# Designing a nanobody against CsdE

The target was the sulfur acceptor protein CsdE from Gammaproteobacteria.

Target sequence: MTELNRNAIQAQLKACTSKEATFKELVSLSKQLERLTDAEKIEENKVKGCESAVWLIERQENGVCSFKADSDAKLMRGVLMVILSLANGHSKAELQATDLAAELNEFNLSSYLTSSRTNGILGILQQIQT

Starting nanobody, numbered sequentially rather than by an antibody scheme: QLQLQESGPGLVKPSETLSLTCTVSGGSISNDFFSWGWIRQPPGKGLEWIGHIYAVGIPEYNPSLENRVTISVDTSKNQFSLKLSSVTAADTAVYYCARVLDVTDDYVDVDVRGQGTLVTVSS

Co-folded model of the target and the binder:
Amino acid sequence: MTELNRNAIQAQLKACTSKEATFKELVSLSKQLERLTDAEKIEENKVKGCESAVWLIERQENGVCSFKADSDAKLMRGVLMVILSLANGHSKAELQATDLAAELNEFNLSSYLTSSRTNGILGILQQIQT
Amino acid sequence: QLQLQESGPGLVKPSETLSLTCTVSGGSISNDFFSWGWIRQPPGKGLEWIGHIYAVGIPEYNPSLENRVTISVDTSKNQFSLKLSSVTAADTAVYYCARVLDVTDDYVDVDVRGQGTLVTVSS
């Protein structure tokens, strides 16, 4: 599931040849994100350093991480779909050994996103690896 | 604190172009995940979304207005603008600029809105 989902998302984004195509794909992905409940959108789950509100929840089963995330900003929800496709289905040790920023870079998002640090993406990746 | 302020002429003649500018202060228009938009409220009526634009220059417009609307962003001035062409008395409204989080078929989700500026279309 997670590995197949990543490959499909990556192929769709890599096929984009303009920032408008990337935008449309991110909007499409945003609609697929499972939204968190109000009970899950609490301060303890909130990612620091994001100008838009972002929540991240980690669960582990048999040493394998499963993350859920949400944001009040539509485009961030699209990017969260990409991030979850990278992170879900791995152990914490595997995530810590991976350069997630480099992995994310393989999704051809630079044609649209201009600053991942200002937008809080690096903080989200760091929290996944914590 | 993020603040938005509308500016522009309050009176526009029929058939001419309504032109407004929104100045953003206390924050940057360059964030990739927000869009910047215009909403209006005609006298005695509800709010109507006009359109919005992302900092990278990609707009989305209300289909009922899209052939008359241009929204532009100027990141160097931290401003965005509205041009609405071929105006009639029906375009008389209070116009608001806003930071837009999401648009659905049913509503526009905004987190910061300007105070609004009345634009009257009259001979």

All structures and outcomes below were predicted by computation, and none was confirmed by experiment.

## 1. D32L

Replacing the binder's D32 with leucine left predicted binding about the same. In CDR1, the aspartate had rested against target Y112 and L113. Leucine kept only Y112, while binder L101 gained contact with target A73. The starting sequence remained the working design.

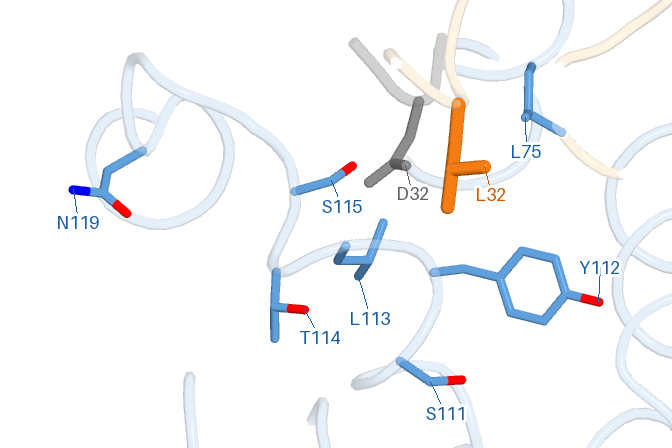
D32L, with the old side chain in gray, the new one in orange and target residues, including Y112 and L113, in blue. The close-ups each come from a single predicted structure, whose polar contacts are dashed; only those that persist from model to model count as bonds in the text.

## 2. D32L and F34Y

The CDR1 pair D32L and F34Y was disfavored by the calculation. Leucine again touched target Y112. Binder F34 had lain against target E51 and S52, whereas tyrosine met S52 and A73 and hydrogen-bonded to D72. The salt bridge from binder R99 to target E51 disappeared, and binder D111 came near the like-charged target D72. Since D32L alone was neutral, tyrosine was the likelier cause.

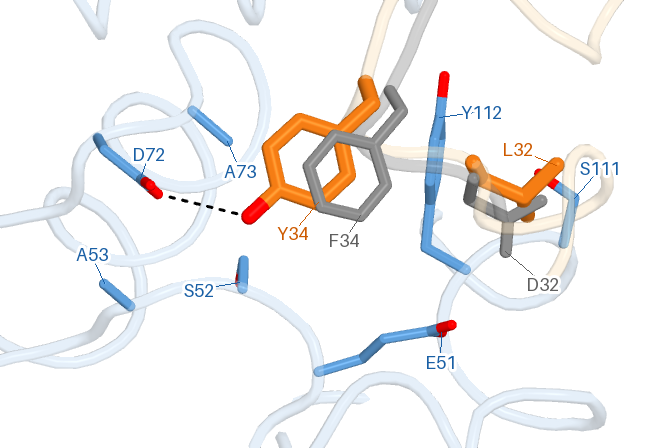
D32L and F34Y with target E51, S52, D72 and Y112.

## 3. V56T

V56T came out far behind in the prediction. This CDR2 valine had leaned against target Y112, and the variant could not be placed reliably. Threonine is similar in shape but swaps a methyl for a hydroxyl, so the site may need a nonpolar surface.

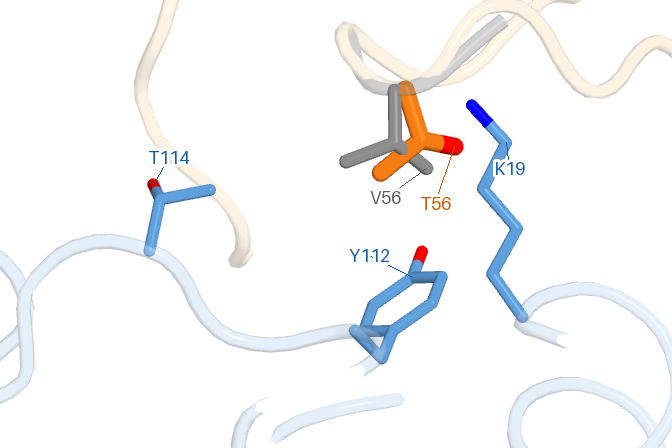
V56T laid onto the earlier design's pose, near target K19, Y112 and T114.

## 4. F34Y

On its own, F34Y underperformed in silico. The ring again left target E51 for A73 while keeping S52, this time hydrogen-bonding to the backbone of A53. Binder R99 lost its bridge to E51, and binder L101 its backbone hydrogen bond with target K74. Accommodating the hydroxyl apparently cost more than its new bond returned.

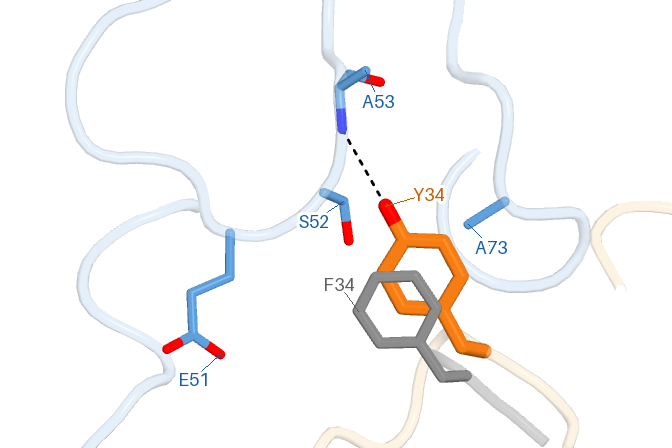
F34Y beside target E51, S52, A53 and A73.

## 5. L101S

Predicted binding was weaker with L101S in CDR3. Serine preserved leucine's contact with target D72 and the backbone bond with K74, and even added a hydrogen bond to the D72 backbone. Binder D102 gained a salt bridge to target R35 but stopped resting against K74. The added polar contacts seemingly could not replace leucine's nonpolar bulk.

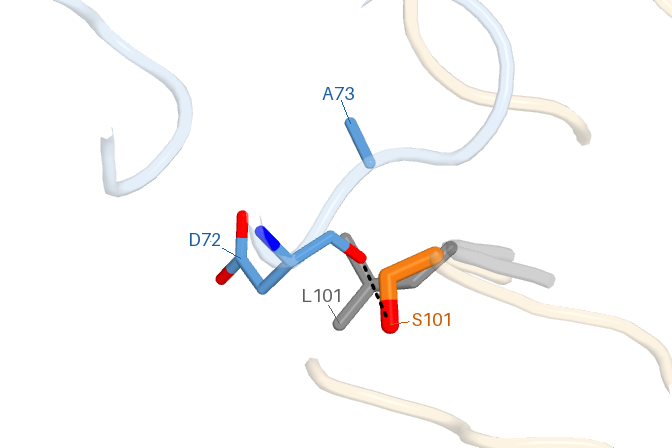
L101S next to target D72 and A73.

## 6. D102R

D102R was strongly disfavored by the calculation. The CDR3 aspartate had touched target K74 and formed a salt bridge with R77. No dependable arrangement emerged for the variant, but repulsion between arginine and these basic residues is a plausible explanation.

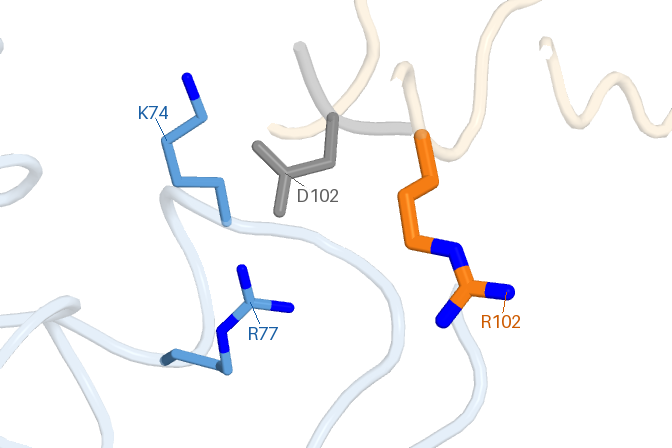
D102R with target K74 and R77.

## 7. D32L and D109T

Together, D32L and D109T came out ahead in the prediction and entered the working design. Position 32 exchanged target L113 for S111 while keeping Y112. Binder Y54 gained a hydrogen bond to target K74, and binder V56 and L101 reached target E20 and A73, respectively.

Since D32L alone had made no difference, D109T appeared to matter, by itself or in concert with leucine. Neither residue at this CDR3 position touched the target consistently, so direct contacts did not explain its role.

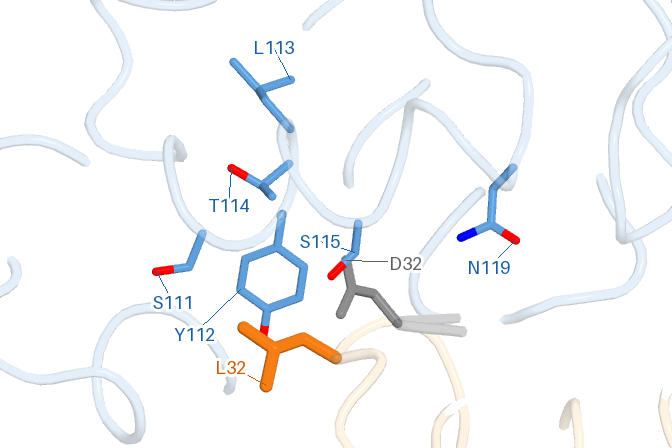
D32L near target S111, Y112 and L113.

## 8. L32D and F34Y

Combining L32D with F34Y made predicted binding much weaker. Aspartate left target S111 and Y112 for F23 and a salt bridge with R117. Position 34 stayed against target E51, but binder Y54 lost its hydrogen bond to target K74. F34Y had been unfavorable before, though the blame here could not be divided.

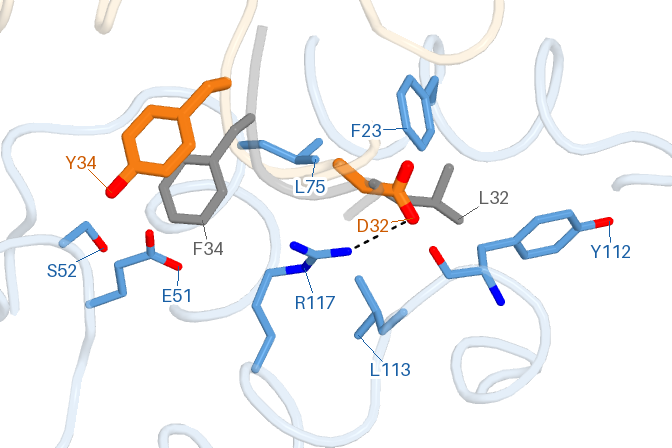
L32D and F34Y with target F23, E51, Y112 and R117.

## 9. L101S

In the updated working design, L101S again underperformed in silico. Leucine had covered target D72 and A73 and made a backbone hydrogen bond with K74, whereas serine only grazed these residues. The larger side chain may have helped seat the loop.

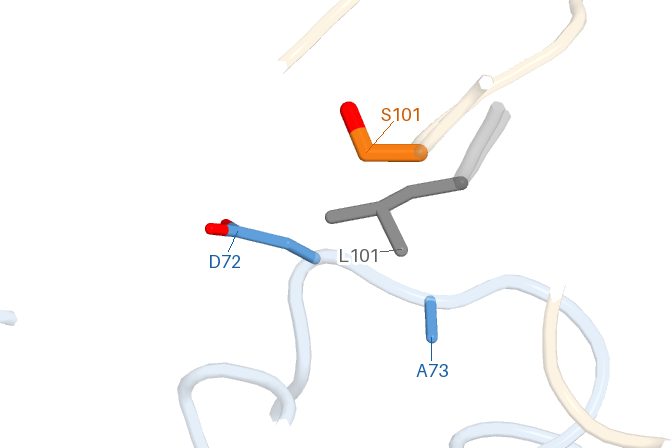
L101S beside target D72 and A73.

## 10. N31Y

The CDR1 replacement N31Y was expected to hurt. Asparagine had only brushed target E51 and T118, while tyrosine settled against E51 and S52 and hydrogen-bonded to S52. However, binder L32, F33 and Y54 lost interactions with target S111, Y112 and K74, respectively. The local gain probably came at the expense of the wider fit.

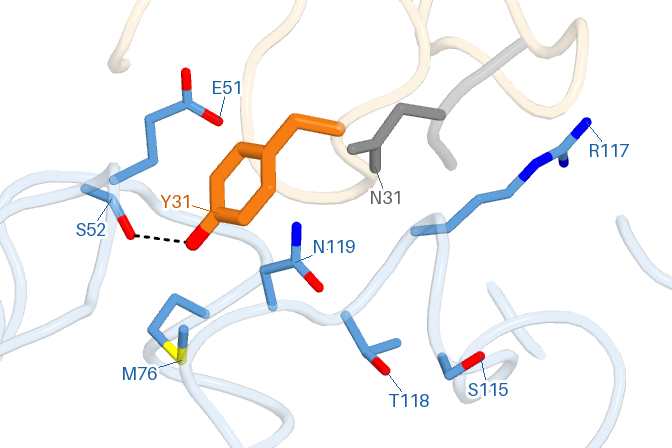
N31Y near target E51, S52 and T118.

## 11. L32I and I58V

L32I with I58V came out behind in the prediction. Isoleucine at 32 held target Y112 but lost S111. Valine at 58, in CDR2, kept target E20 and F23 and added K19, yet binder V56 lost K19 and E20, and binder Y54 lost its hydrogen bond. Either small change of shape could have been responsible.

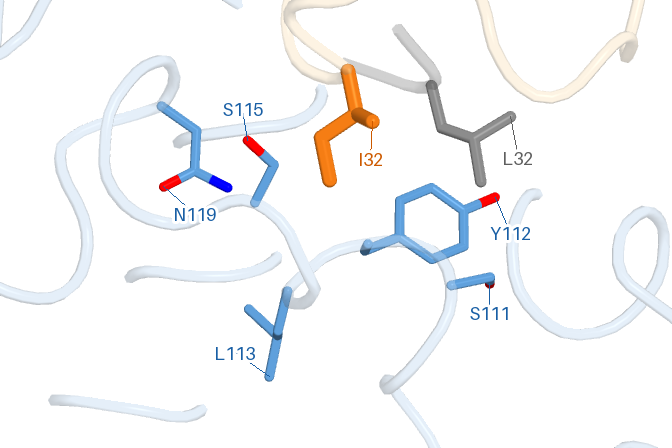
L32I with target S111, Y112 and L113.

## 12. R99Q and D102M

The CDR3 replacements R99Q and D102M underperformed by a wide margin in silico. They removed the charges that had paired with target E51 and R77, respectively, and the variant's position on the target was uncertain. Lost salt bridges were a likely cause, though neither replacement was tested alone.

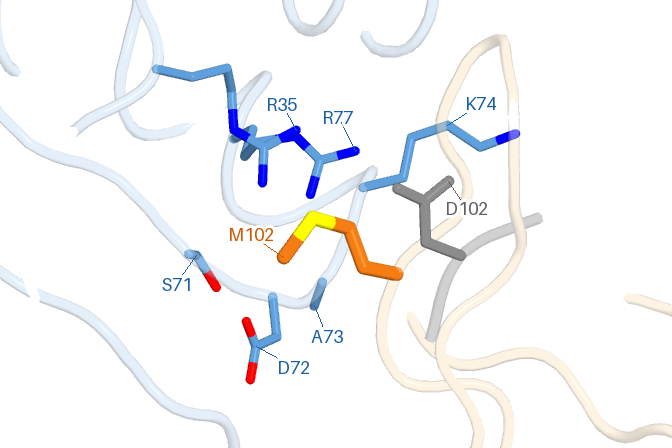
D102M laid onto the earlier design's pose, near target R35, K74 and R77.

## 13. Y54W

Y54W was favored by the calculation and carried forward. The CDR2 tyrosine had contacted target F23 and L75 and hydrogen-bonded to K74. Tryptophan gave up that bond but lay against K74 as well as F23 and L75, and binder D102 gained a salt bridge to K74. The broader ring probably suited this nonpolar patch, which includes the lysine's hydrocarbon stem.

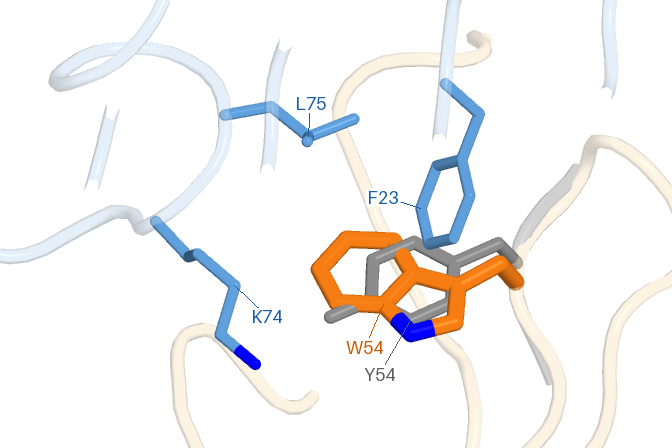
Y54W beside target F23, K74 and L75.

## 14. R99K and L101N

With R99K and L101N, predicted binding was weaker. Lysine retained the positive charge but not arginine's hold on target E51, perhaps because it is shorter. Asparagine kept target D72 but lost A73 and the backbone bond with K74. Binder D102 also lost its bridge to target R77. New interactions, including a bridge from binder E60 to K74, did not make up for the pair.

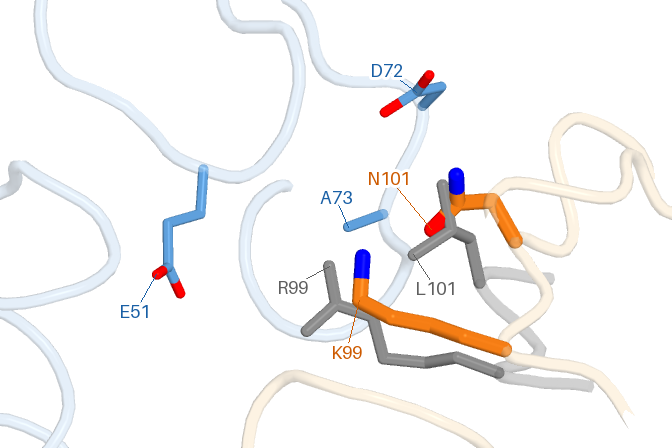
R99K and L101N with target E51, D72 and A73.

## 15. F33M

F33M outperformed the working design in silico and was kept. The CDR1 phenylalanine had touched target M76, V79, Y112, N119 and I121. Methionine gave up N119 and I121 and added L75, while binder L32 reached target K19. A flexible side chain may have fitted this hydrophobic site better than a rigid ring.

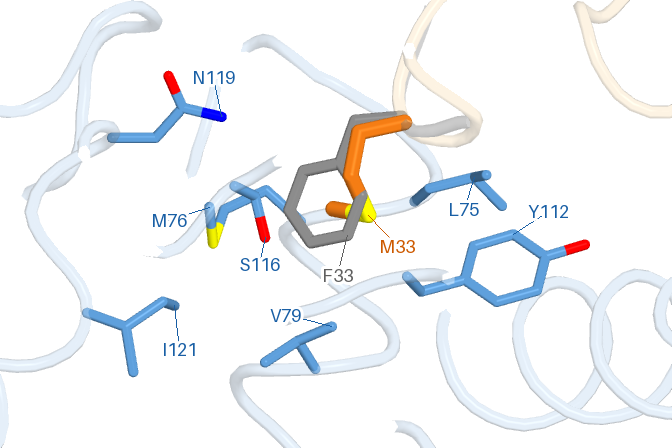
F33M among target L75, M76, V79 and Y112.

## 16. V56P and R99W

V56P with R99W was expected to hurt greatly. Valine had spanned target K19, E20 and F23, but proline, which also constrains the backbone, met only E20. Tryptophan still touched target E51 but could not form arginine's salt bridge. Both losses may have contributed.

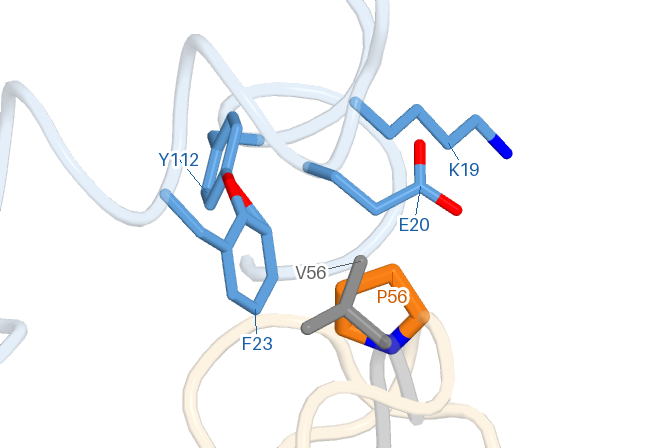
V56P near target K19, E20, F23 and Y112.

## 17. L32D and M33F

The reversions L32D and M33F came out far behind in the prediction. Aspartate kept target Y112 and formed a salt bridge with K19, but lost S111. Phenylalanine retained methionine's partners and added target R117 and I121. These contacts did not readily explain so large a drop, although its direction agreed with rounds 8 and 15.

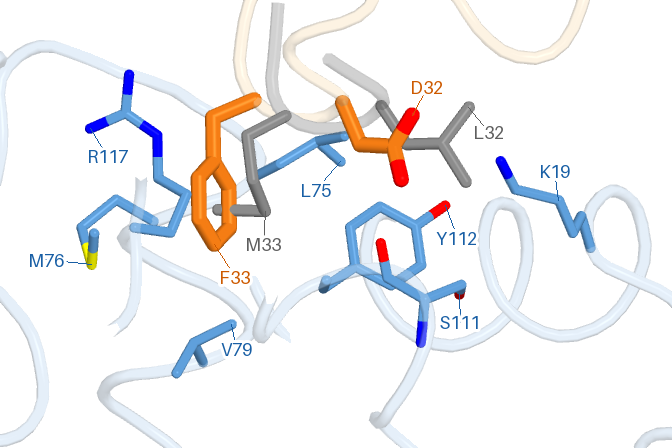
L32D and M33F with target K19, M76, V79, Y112 and R117.

## The final design and what the predictions favor

The best design came from round 15 and carried D32L, F33M, Y54W and D109T. Its predicted binding was much stronger than that of the starting nanobody, and its interface was modelled with confidence.

Final sequence: QLQLQESGPGLVKPSETLSLTCTVSGGSISNLMFSWGWIRQPPGKGLEWIGHIWAVGIPEYNPSLENRVTISVDTSKNQFSLKLSSVTAADTAVYYCARVLDVTDDYVTVDVRGQGTLVTVSS

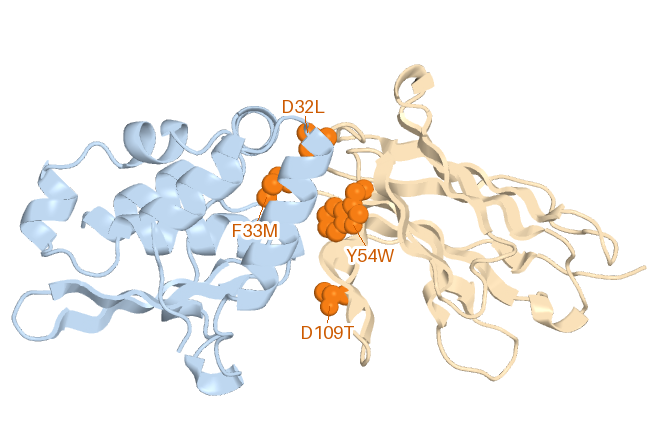
The final complex, with the target in pale blue, the binder in pale orange and side chains that differ from the start as orange spheres.

Against the target's helices, the predictions favored nonpolar binder side chains: flexible M33 at target L75, M76, V79 and Y112, broad W54 at F23, K74 and L75, and aliphatic V56 and I58 near E20 and F23. Binder L32, beside target S111 and Y112, was favored in combination with T109, which made no lasting contact itself.

The preferred designs also kept complementary charges, with binder R99 facing target E51 and binder D102 facing target K74 and R77. Nearby, they kept F34 against target E51 and L101 over target D72 and A73, its backbone bonded to K74.

The calculations argued against hydroxyl-bearing replacements at binder positions 34, 56 and 101, tyrosine at 31 and a positive charge at 102. Every variant that replaced R99 or restored D32 also fell behind, though always alongside another replacement. A new hydrogen bond or salt bridge was not enough to improve predicted binding when the surrounding fit suffered.